Designing a minibinder against a CinA C-terminal domain

How does a small protein hold on to a surface that mixes strands with helices, and charged side chains with aromatic ones? Burying a polar group means stripping away its water, so the binder has to offer something in return. That is our problem on this CinA C-terminal domain-containing protein from Spirochaetaceae.

Here is the target: MSLDNVQSLIDLCRGKKIRIVTAESCTGGLIGGALTDLSGSSDIFWGGFLTYANEAKSAILGVSEDTLETKGAVSEEVVRQMLDAALVKSGTELSIAVSGVAGPGGGTPEKPVGTVWIGVALKGYAYDIRKYLFDGNRQFVREKTVLTAVKMAENIILNDSCLDSK

Here is our starting minibinder: MKLEEALEELRKKYPDYKVEFKEIDGKNFIILSKDGNFLYQMKKVDDNEEEVKRVLDLAMKMVKSSEEMDKEQ

This is the structural model for those sequences.
């Protein structure tokens, strides 16, 4: 896992006074792990929610049971709900949420192993939520998810910051 | 710049994207989607032409950075 990408995100968040909250499923806490692997991240990383099972998504983050049943946990709608709930519960500025099929099992024709929805939301008004199909084993899928999520978080902050001054 | 002008500019520049303006949970969004459920969601401020321009610019930057990330995959 590249420490340079994570350090860049931390530095950017520190400079902008942005705190990060995570809502992880398939990564099992690895995004929070990456953020805390570097010393000095406690001023920008609020913490996170590890909602691995569908019931945990509902019980902890309030993800709609109807959405989980009709769209499945690996979906844009569930990730969007995870993003919003994490922001509300933490009072922070940036949320990162992931839900996917890391394998080796659990895939379907519609959502094969390697399918991961990754989302970032900035202050509840800008969202980037994407579906990826990563190649490789369980470890590789989880690692690519972390790296991609970190990059998406950096990009949404940079894009917002490069707009016209108010 | 008025909202409809901003939406039309996005449609011309990004013909591969579906561009919508809609309300979700009491908030107004400009939404760009391409491959099904892929969305950029933006906040709109009524009758403020400066804010419409700001949101248009953010949307264009997010599309550009998203496409650059996809190239790196």
């Amino acid at each position: 896992m590249s420490l340079d990408n994570v350090q860049s995100l931390i530095d950017l968040c520190r400079g902008k006074k942005i705190r990060i909250v995570t809502a992880e499923s398939c990564t099992g806490g690895l995004i929070g792990g990456a953020l805390t692997d570097l010393s000095g991240s406690s001023d920008i990383f609020w913490g996170g929610f590890l909602t691995y099972a569908n019931e945990a998504k509902s019980a902890i983050l309030g993800v709609s049971e109807d959405t989980l049943e009709t769209k499945g946990a690996v979906s844009e709608e569930v990730v969007r709900q995870m993003l919003d709930a994490a922001l509300v519960k933490s009072g922070t500025e940036l949320s990162i949420a992931v839900s996917g099929v890391a394998g080796p099992g659990g895939g379907t024709p519609e959502k094969p192993v390697g399918t991961v929805w990754i989302g970032v939301a900035l202050k509840g008004y800008a969202y980037d939520i994407r579906k990826y199909l990563f190649d490789g084993n369980r470890q590789f899928v989880r690692e690519k998810t972390v790296l991609t999520a970190v990059k998406m978080a950096e990009n949404i902050i940079l894009n917002d910051s490069c707009l016209d001054s108010k | 710049m008025k909202l409809e002008e901003a939406l039309e500019e996005l449609r011309k520049k990004y013909p591969d994207y579906k561009v919508e303006f809609k309300e979700i949970d009491g908030k107004n969004f400009i939404i760009l989607s391409k491959d099904g459920n892929f969305l950029y969601q933006m906040k709109k401020v009524d009758d403020n032409e400066e804010e419409v321009k700001r949101v248009l610019d953010l949307a264009m930057k997010m599309v550009k950075s998203s496409e650059e990330m996809d190239k790196e995959q």

All the structures and binding outcomes are computed, not measured. Each round alters the best design so far, which I call the template. The binder has 73 residues, and every target residue I mention has a higher number than that.

We begin with Ser66Ala, in the binder's second helix. Its predicted effect is to improve binding. Alanine gives up serine's side-chain hydrogen bond to target Arg130 but keeps the backbone one, and binder Leu58 gains contact with target Asp160. The hydroxyl appears dispensable, and we carry alanine forward.

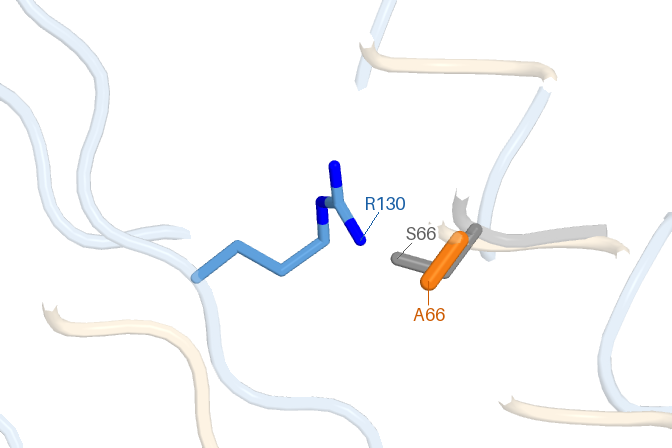
Ser66Ala beside Arg130, with the old side chain gray, the new one orange and the target blue. Here and below, any dashes link polar atoms that lie close in one sampled model; the text counts only contacts that most of the models share.

Round two combines Lys43Leu and Lys61Arg, which seem to help modelled binding. Loop residue 43, previously without a steady partner, now rests on target Ala126. In the helix, arginine keeps lysine's contact with Asn159 and extends to Cys162 and Leu163. Either could be contributing by covering more surface, and both enter the template.

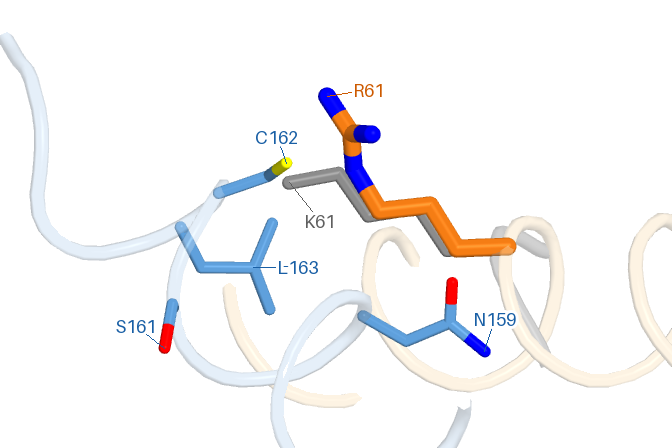
Lys61Arg with target Asn159, Ser161, Cys162 and Leu163.

In round three, the binder with Asn37Gly and Lys44Ala roughly matches the template in predicted binding. Strand residue 37 only grazes the target either way. Loop residue 44 keeps its backbone hydrogen bond to target Tyr125, which needs no long side chain. We keep neither substitution.

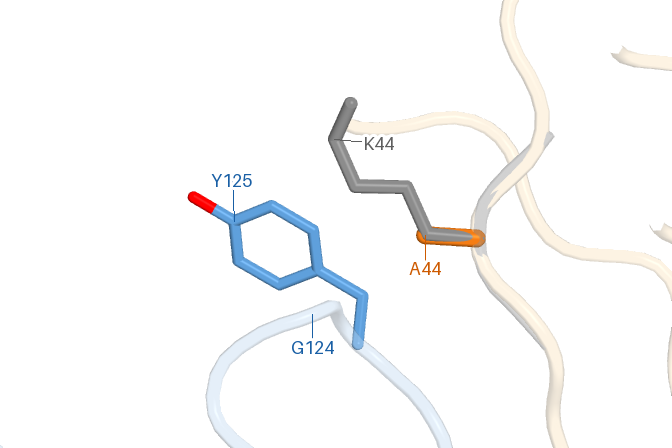
Lys44Ala with target Gly124 and Tyr125.

Round four brings Arg61Tyr and Ala66His, and computed binding is judged far worse. The old helix residues lay against target Asn159, Cys162 and Leu163, and lightly against Arg130. The rings may fit poorly, but the variant has no reliable pose, so contacts cannot tell us.

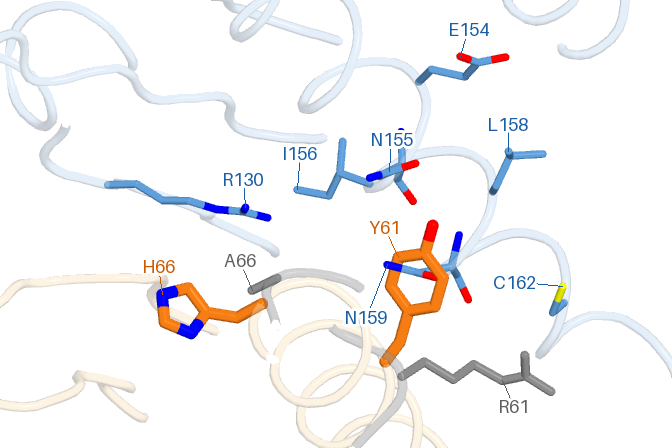
Arg61Tyr and Ala66His laid onto the earlier pose, near target Arg130, Asn155, Asn159 and Cys162.

What Lys27Arg does to predicted binding in round five is essentially nothing. On the second strand, lysine had no lasting contact, whereas arginine forms a salt bridge with target Asp84 and hydrogen bonds to Tyr127 and the Gly124 backbone. Perhaps these only repay the cost of shedding water. Lysine stays.

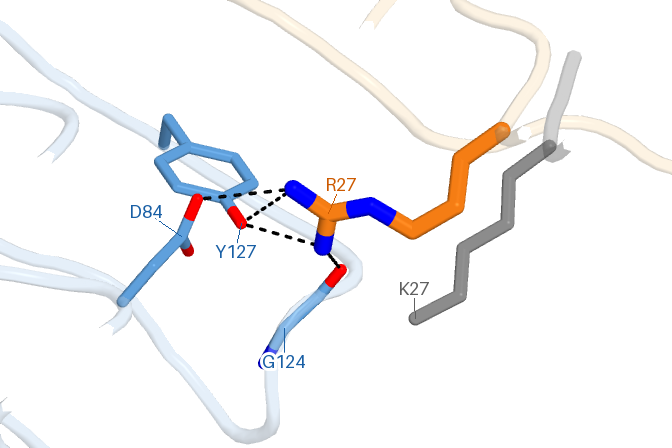
Lys27Arg with target Asp84, Gly124 and Tyr127.

Round six, Met69Val, seems to hurt modelled binding. Methionine reaches from the binder's helix to Thr148, Lys151 and Met152 on a target helix, while valine contacts Arg130 instead. The short, branched side chain probably lacks the reach, and new hydrogen bonds from binder Asp70 and Gln73 do not compensate.

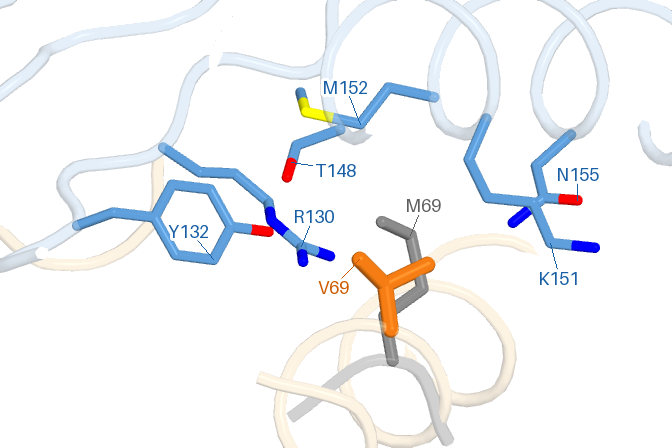
Met69Val with target Arg130, Thr148, Lys151 and Met152.

With Leu58Phe, in round seven, the binder is expected to roughly match the template. This helix position keeps target Asn159 and trades Leu163 for Ala126 and Asp160. Nearby, binder Arg61 gains a hydrogen bond while Ser65 loses its bond to Asn155. It looks like an even exchange, and leucine stays.

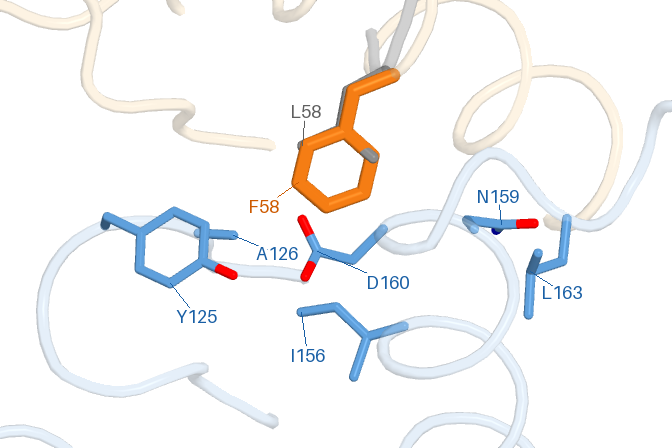
Leu58Phe with target Ala126, Asn159, Asp160 and Leu163.

Round eight sets Ser65Asn against the template, and predicted binding comes out worse. From the helix, serine hydrogen bonds to target Asn155. Asparagine leans on that residue and bonds to Asn159 instead, so the larger amide may suit this spot less well.

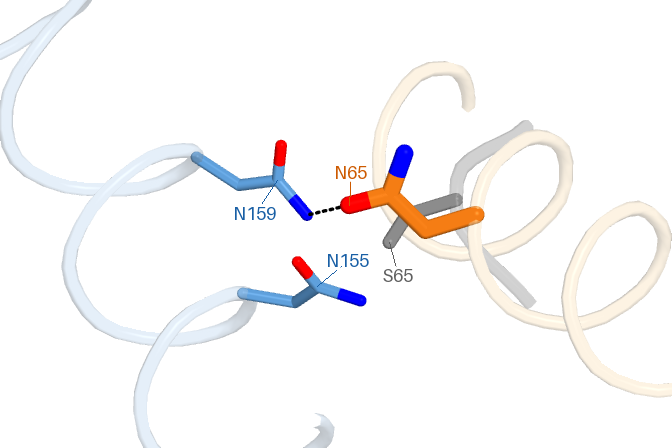
Ser65Asn with target Asn155 and Asn159.

In round nine, the effect of Gln41Arg with Ala66Ile is to reduce computed binding. Strand residue 41 leaves target Asp128 and merely brushes Tyr127. Residue 66, formerly just touching Arg130, now presses on Asp128. Hydrocarbon against a carboxylate could be costly, but we cannot separate the two substitutions.

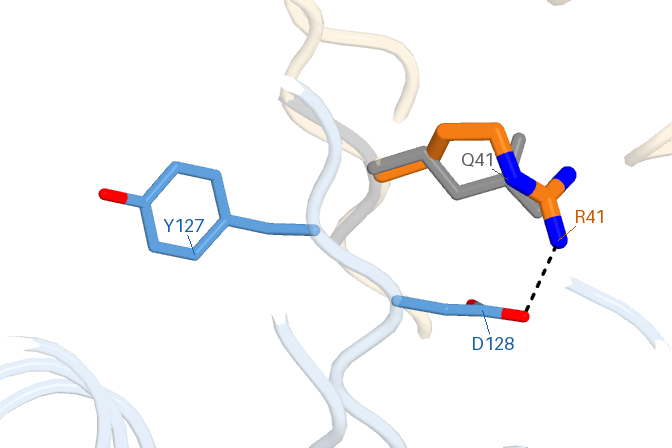
Gln41Arg with target Tyr127 and Asp128.

Round ten, Arg54Lys, seems not to matter for predicted binding. This helix position loses its salt bridge to target Asp160 and most of its contact with Leu163, while binder Arg61 gains a hydrogen bond to the Asn159 backbone. The bridge is apparently expendable, though the template stands.

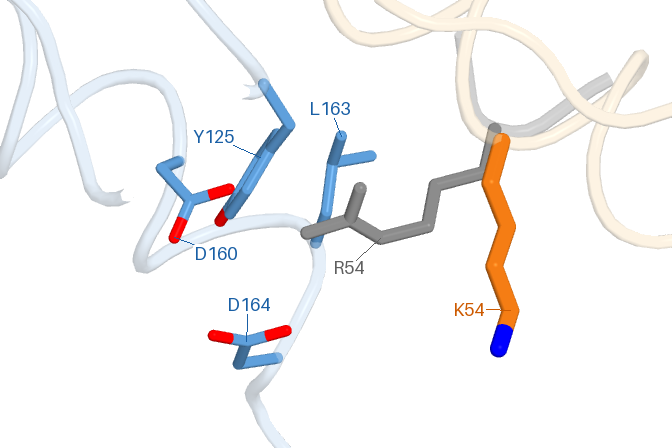
Arg54Lys with target Tyr125, Asp160 and Leu163.

In round eleven, the binder with Phe38Asn and Asp46Lys is predicted to outbind the template. On the third strand, phenylalanine paired its backbone with target Lys131. Asparagine pairs with Ile129, adds a side-chain hydrogen bond to that backbone and touches Glu76, while binder Gly36 takes over Lys131. The strand pairing has shifted, perhaps to a better fit. Loop residue 46 has no steady contact before or after, yet its charge reversal may contribute. Both go forward.

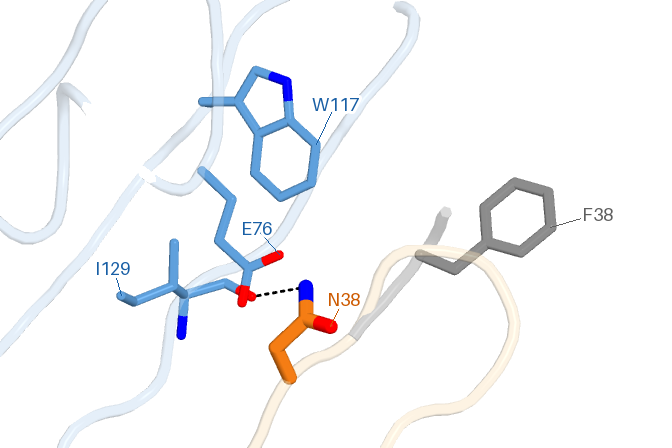
Phe38Asn, with the old binder laid onto the new pose, near target Glu76, Trp117 and Ile129.

Round twelve tests Tyr40His with Val45Ile, and modelled binding is judged far worse. From the third strand, tyrosine hydrogen bonds to target Glu76 and lies against Arg80, Tyr127 and Ile129. Histidine retains only the packing and backbone pairing with Tyr127, and binder Asp70 loses its salt bridge to Arg130. Loop residue 45 makes no steady contact either way, so I suspect the smaller ring, without proof.

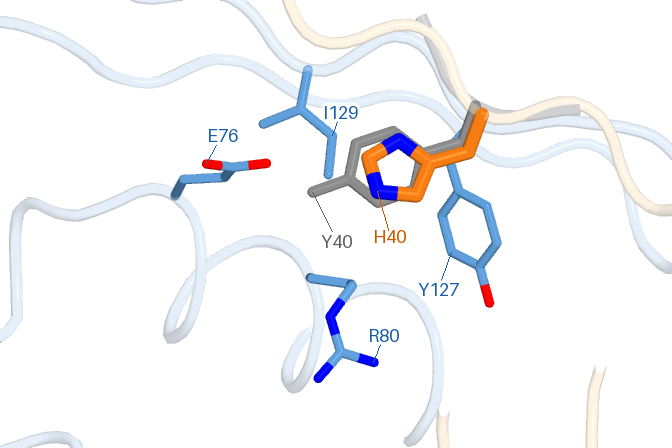
Tyr40His with target Glu76, Arg80, Tyr127 and Ile129.

What Ser65Thr does in round thirteen is reduce predicted binding. The hydrogen bond moves from target Asn155 to Asn159, as it did with asparagine, and binder Gly36 and Asn38 lose bonds to the target strand. Even an added methyl may disturb how the binder sits.

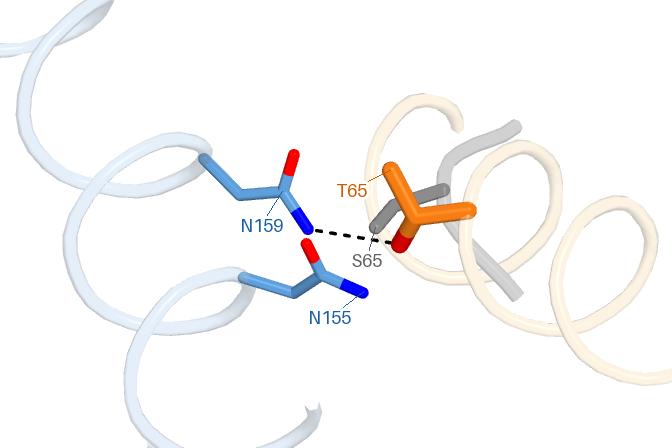
Ser65Thr with target Asn155 and Asn159.

Round fourteen pairs Lys44Leu with Ser65Thr, which seems to hurt computed binding badly. Residue 44 loses its faint touch on target Gly124 and Tyr125, threonine again bonds to Asn159, and binder Asn37 replaces Gly36 opposite Lys131. The drop exceeds that for threonine alone, suggesting that leucine adds a cost.

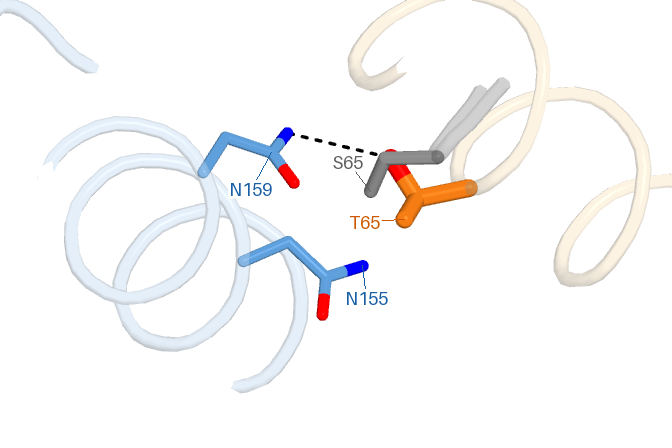
Ser65Thr in the double variant, with target Asn155 and Asn159.

In round fifteen, the binder with Asn38Trp and Tyr40Trp is predicted to underperform the template. Residue 38 loses its hydrogen bonds to target Ile129, and residue 40 keeps only its packing against Tyr127. Neither reaches Glu76 any longer. Together, the bulky indoles may prevent close strand pairing.

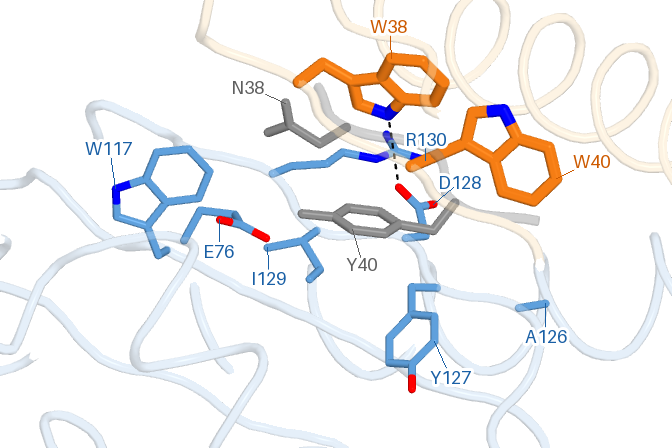
Asn38Trp and Tyr40Trp with target Glu76, Tyr127, Asp128, Ile129 and Arg130.

Round sixteen takes Lys44Leu alone, and computed binding is far worse. Where lysine only skimmed target Gly124 and Tyr125, leucine settles against both and pairs with the Tyr125 backbone. Those local gains do not explain the result. The loss of binder Gly36's bond to Lys131 and Asn37's contact with Arg130 may matter more.

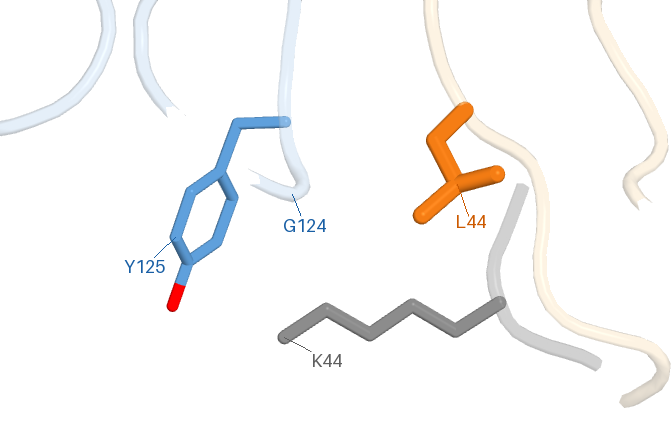
Lys44Leu, with the old binder laid onto the new pose, near target Gly124 and Tyr125.

In round seventeen, Gln41Glu does essentially nothing to predicted binding. Amide and acid alike scarcely reach target Tyr125, so the new charge on this strand probably remains in water. We keep glutamine.

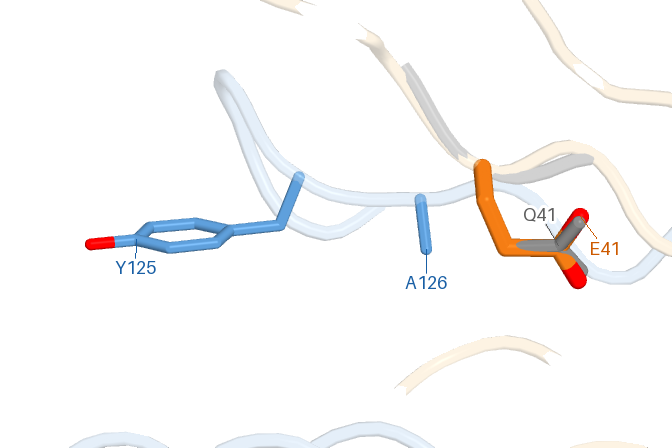
Gln41Glu with target Tyr125 and Ala126.

Round eighteen, Tyr40His with Lys44Leu, seems to hurt modelled binding greatly. Histidine exchanges all of tyrosine's contacts for a hydrogen bond to target Asp128, leucine finds no steady partner, and binder Asn37 again displaces Gly36 at Lys131. Leucine alone was already very costly, so histidine's share is uncertain.

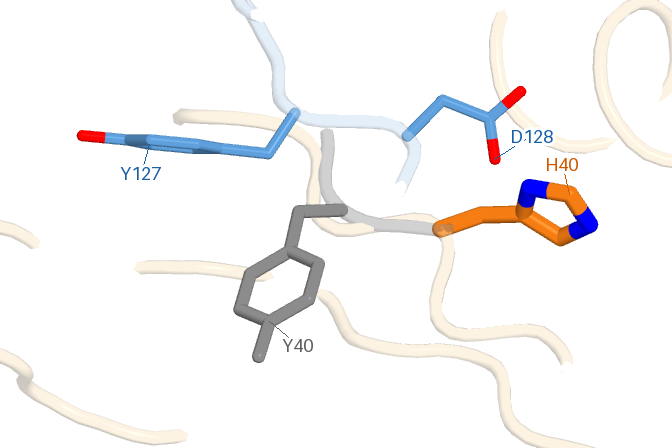
Tyr40His, with the old binder laid onto the new pose, near target Tyr127 and Asp128.

Round nineteen brings Phe29Val and Arg54Gln, and predicted binding is judged worse. On the second strand, valine loses phenylalanine's contact with target Tyr127, while residue 54 merely swaps glancing contacts. Lost aromatic packing is a plausible cause, though it is not isolated.

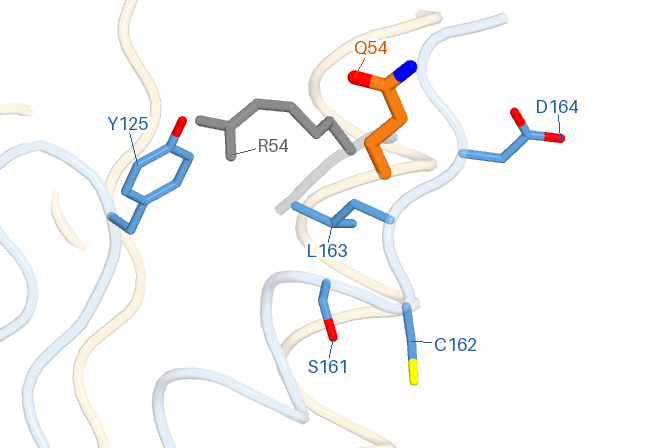
Arg54Gln with target Tyr125, Cys162 and Leu163.

The best design is therefore the template from round eleven, carrying Phe38Asn, Lys43Leu, Asp46Lys, Lys61Arg and Ser66Ala. It is predicted to bind far better than the start, through a confidently modelled interface.

Here is its sequence: MKLEEALEELRKKYPDYKVEFKEIDGKNFIILSKDGNNLYQMLKVKDNEEEVKRVLDLAMRMVKSAEEMDKEQ

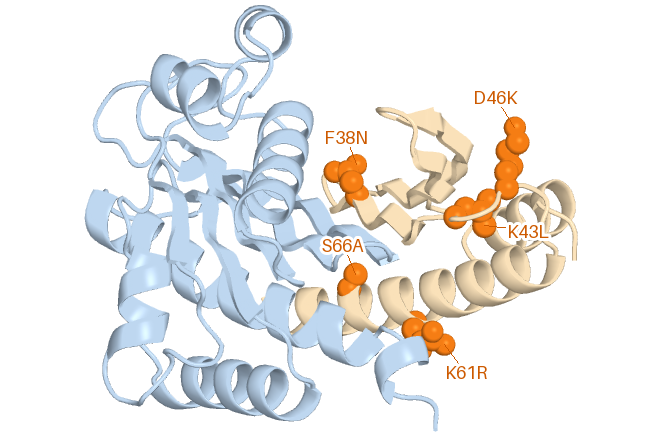
The final complex, with the target pale blue, the binder pale orange and side chains that differ from the start as orange spheres.

So what does this target want? The predictions favor a binder strand that pairs with the target backbone from Tyr125 to Lys131, through binder Met42, Tyr40, Asn38 and Gly36. The favored design has a compact amide at 38 and a tyrosine at 40 that both packs and bonds to target Glu76, with binder Phe29 against Tyr127. The evidence for those three side chains comes from paired substitutions.

On the binder's helix, the predictions favor a small serine at 65, alanine at 66 and a long, flexible methionine at 69. Leu58, Arg61 and Met62 gather around target Asn159, and Asp70 bridges to Arg130. The same predictions argue against enlarging residue 65, putting valine at 69, crowding the strand with tryptophans or placing leucine at 44, although alanine there was tolerated in an earlier pair. They favor preserving the fit of strand and helix together over simply adding contacts.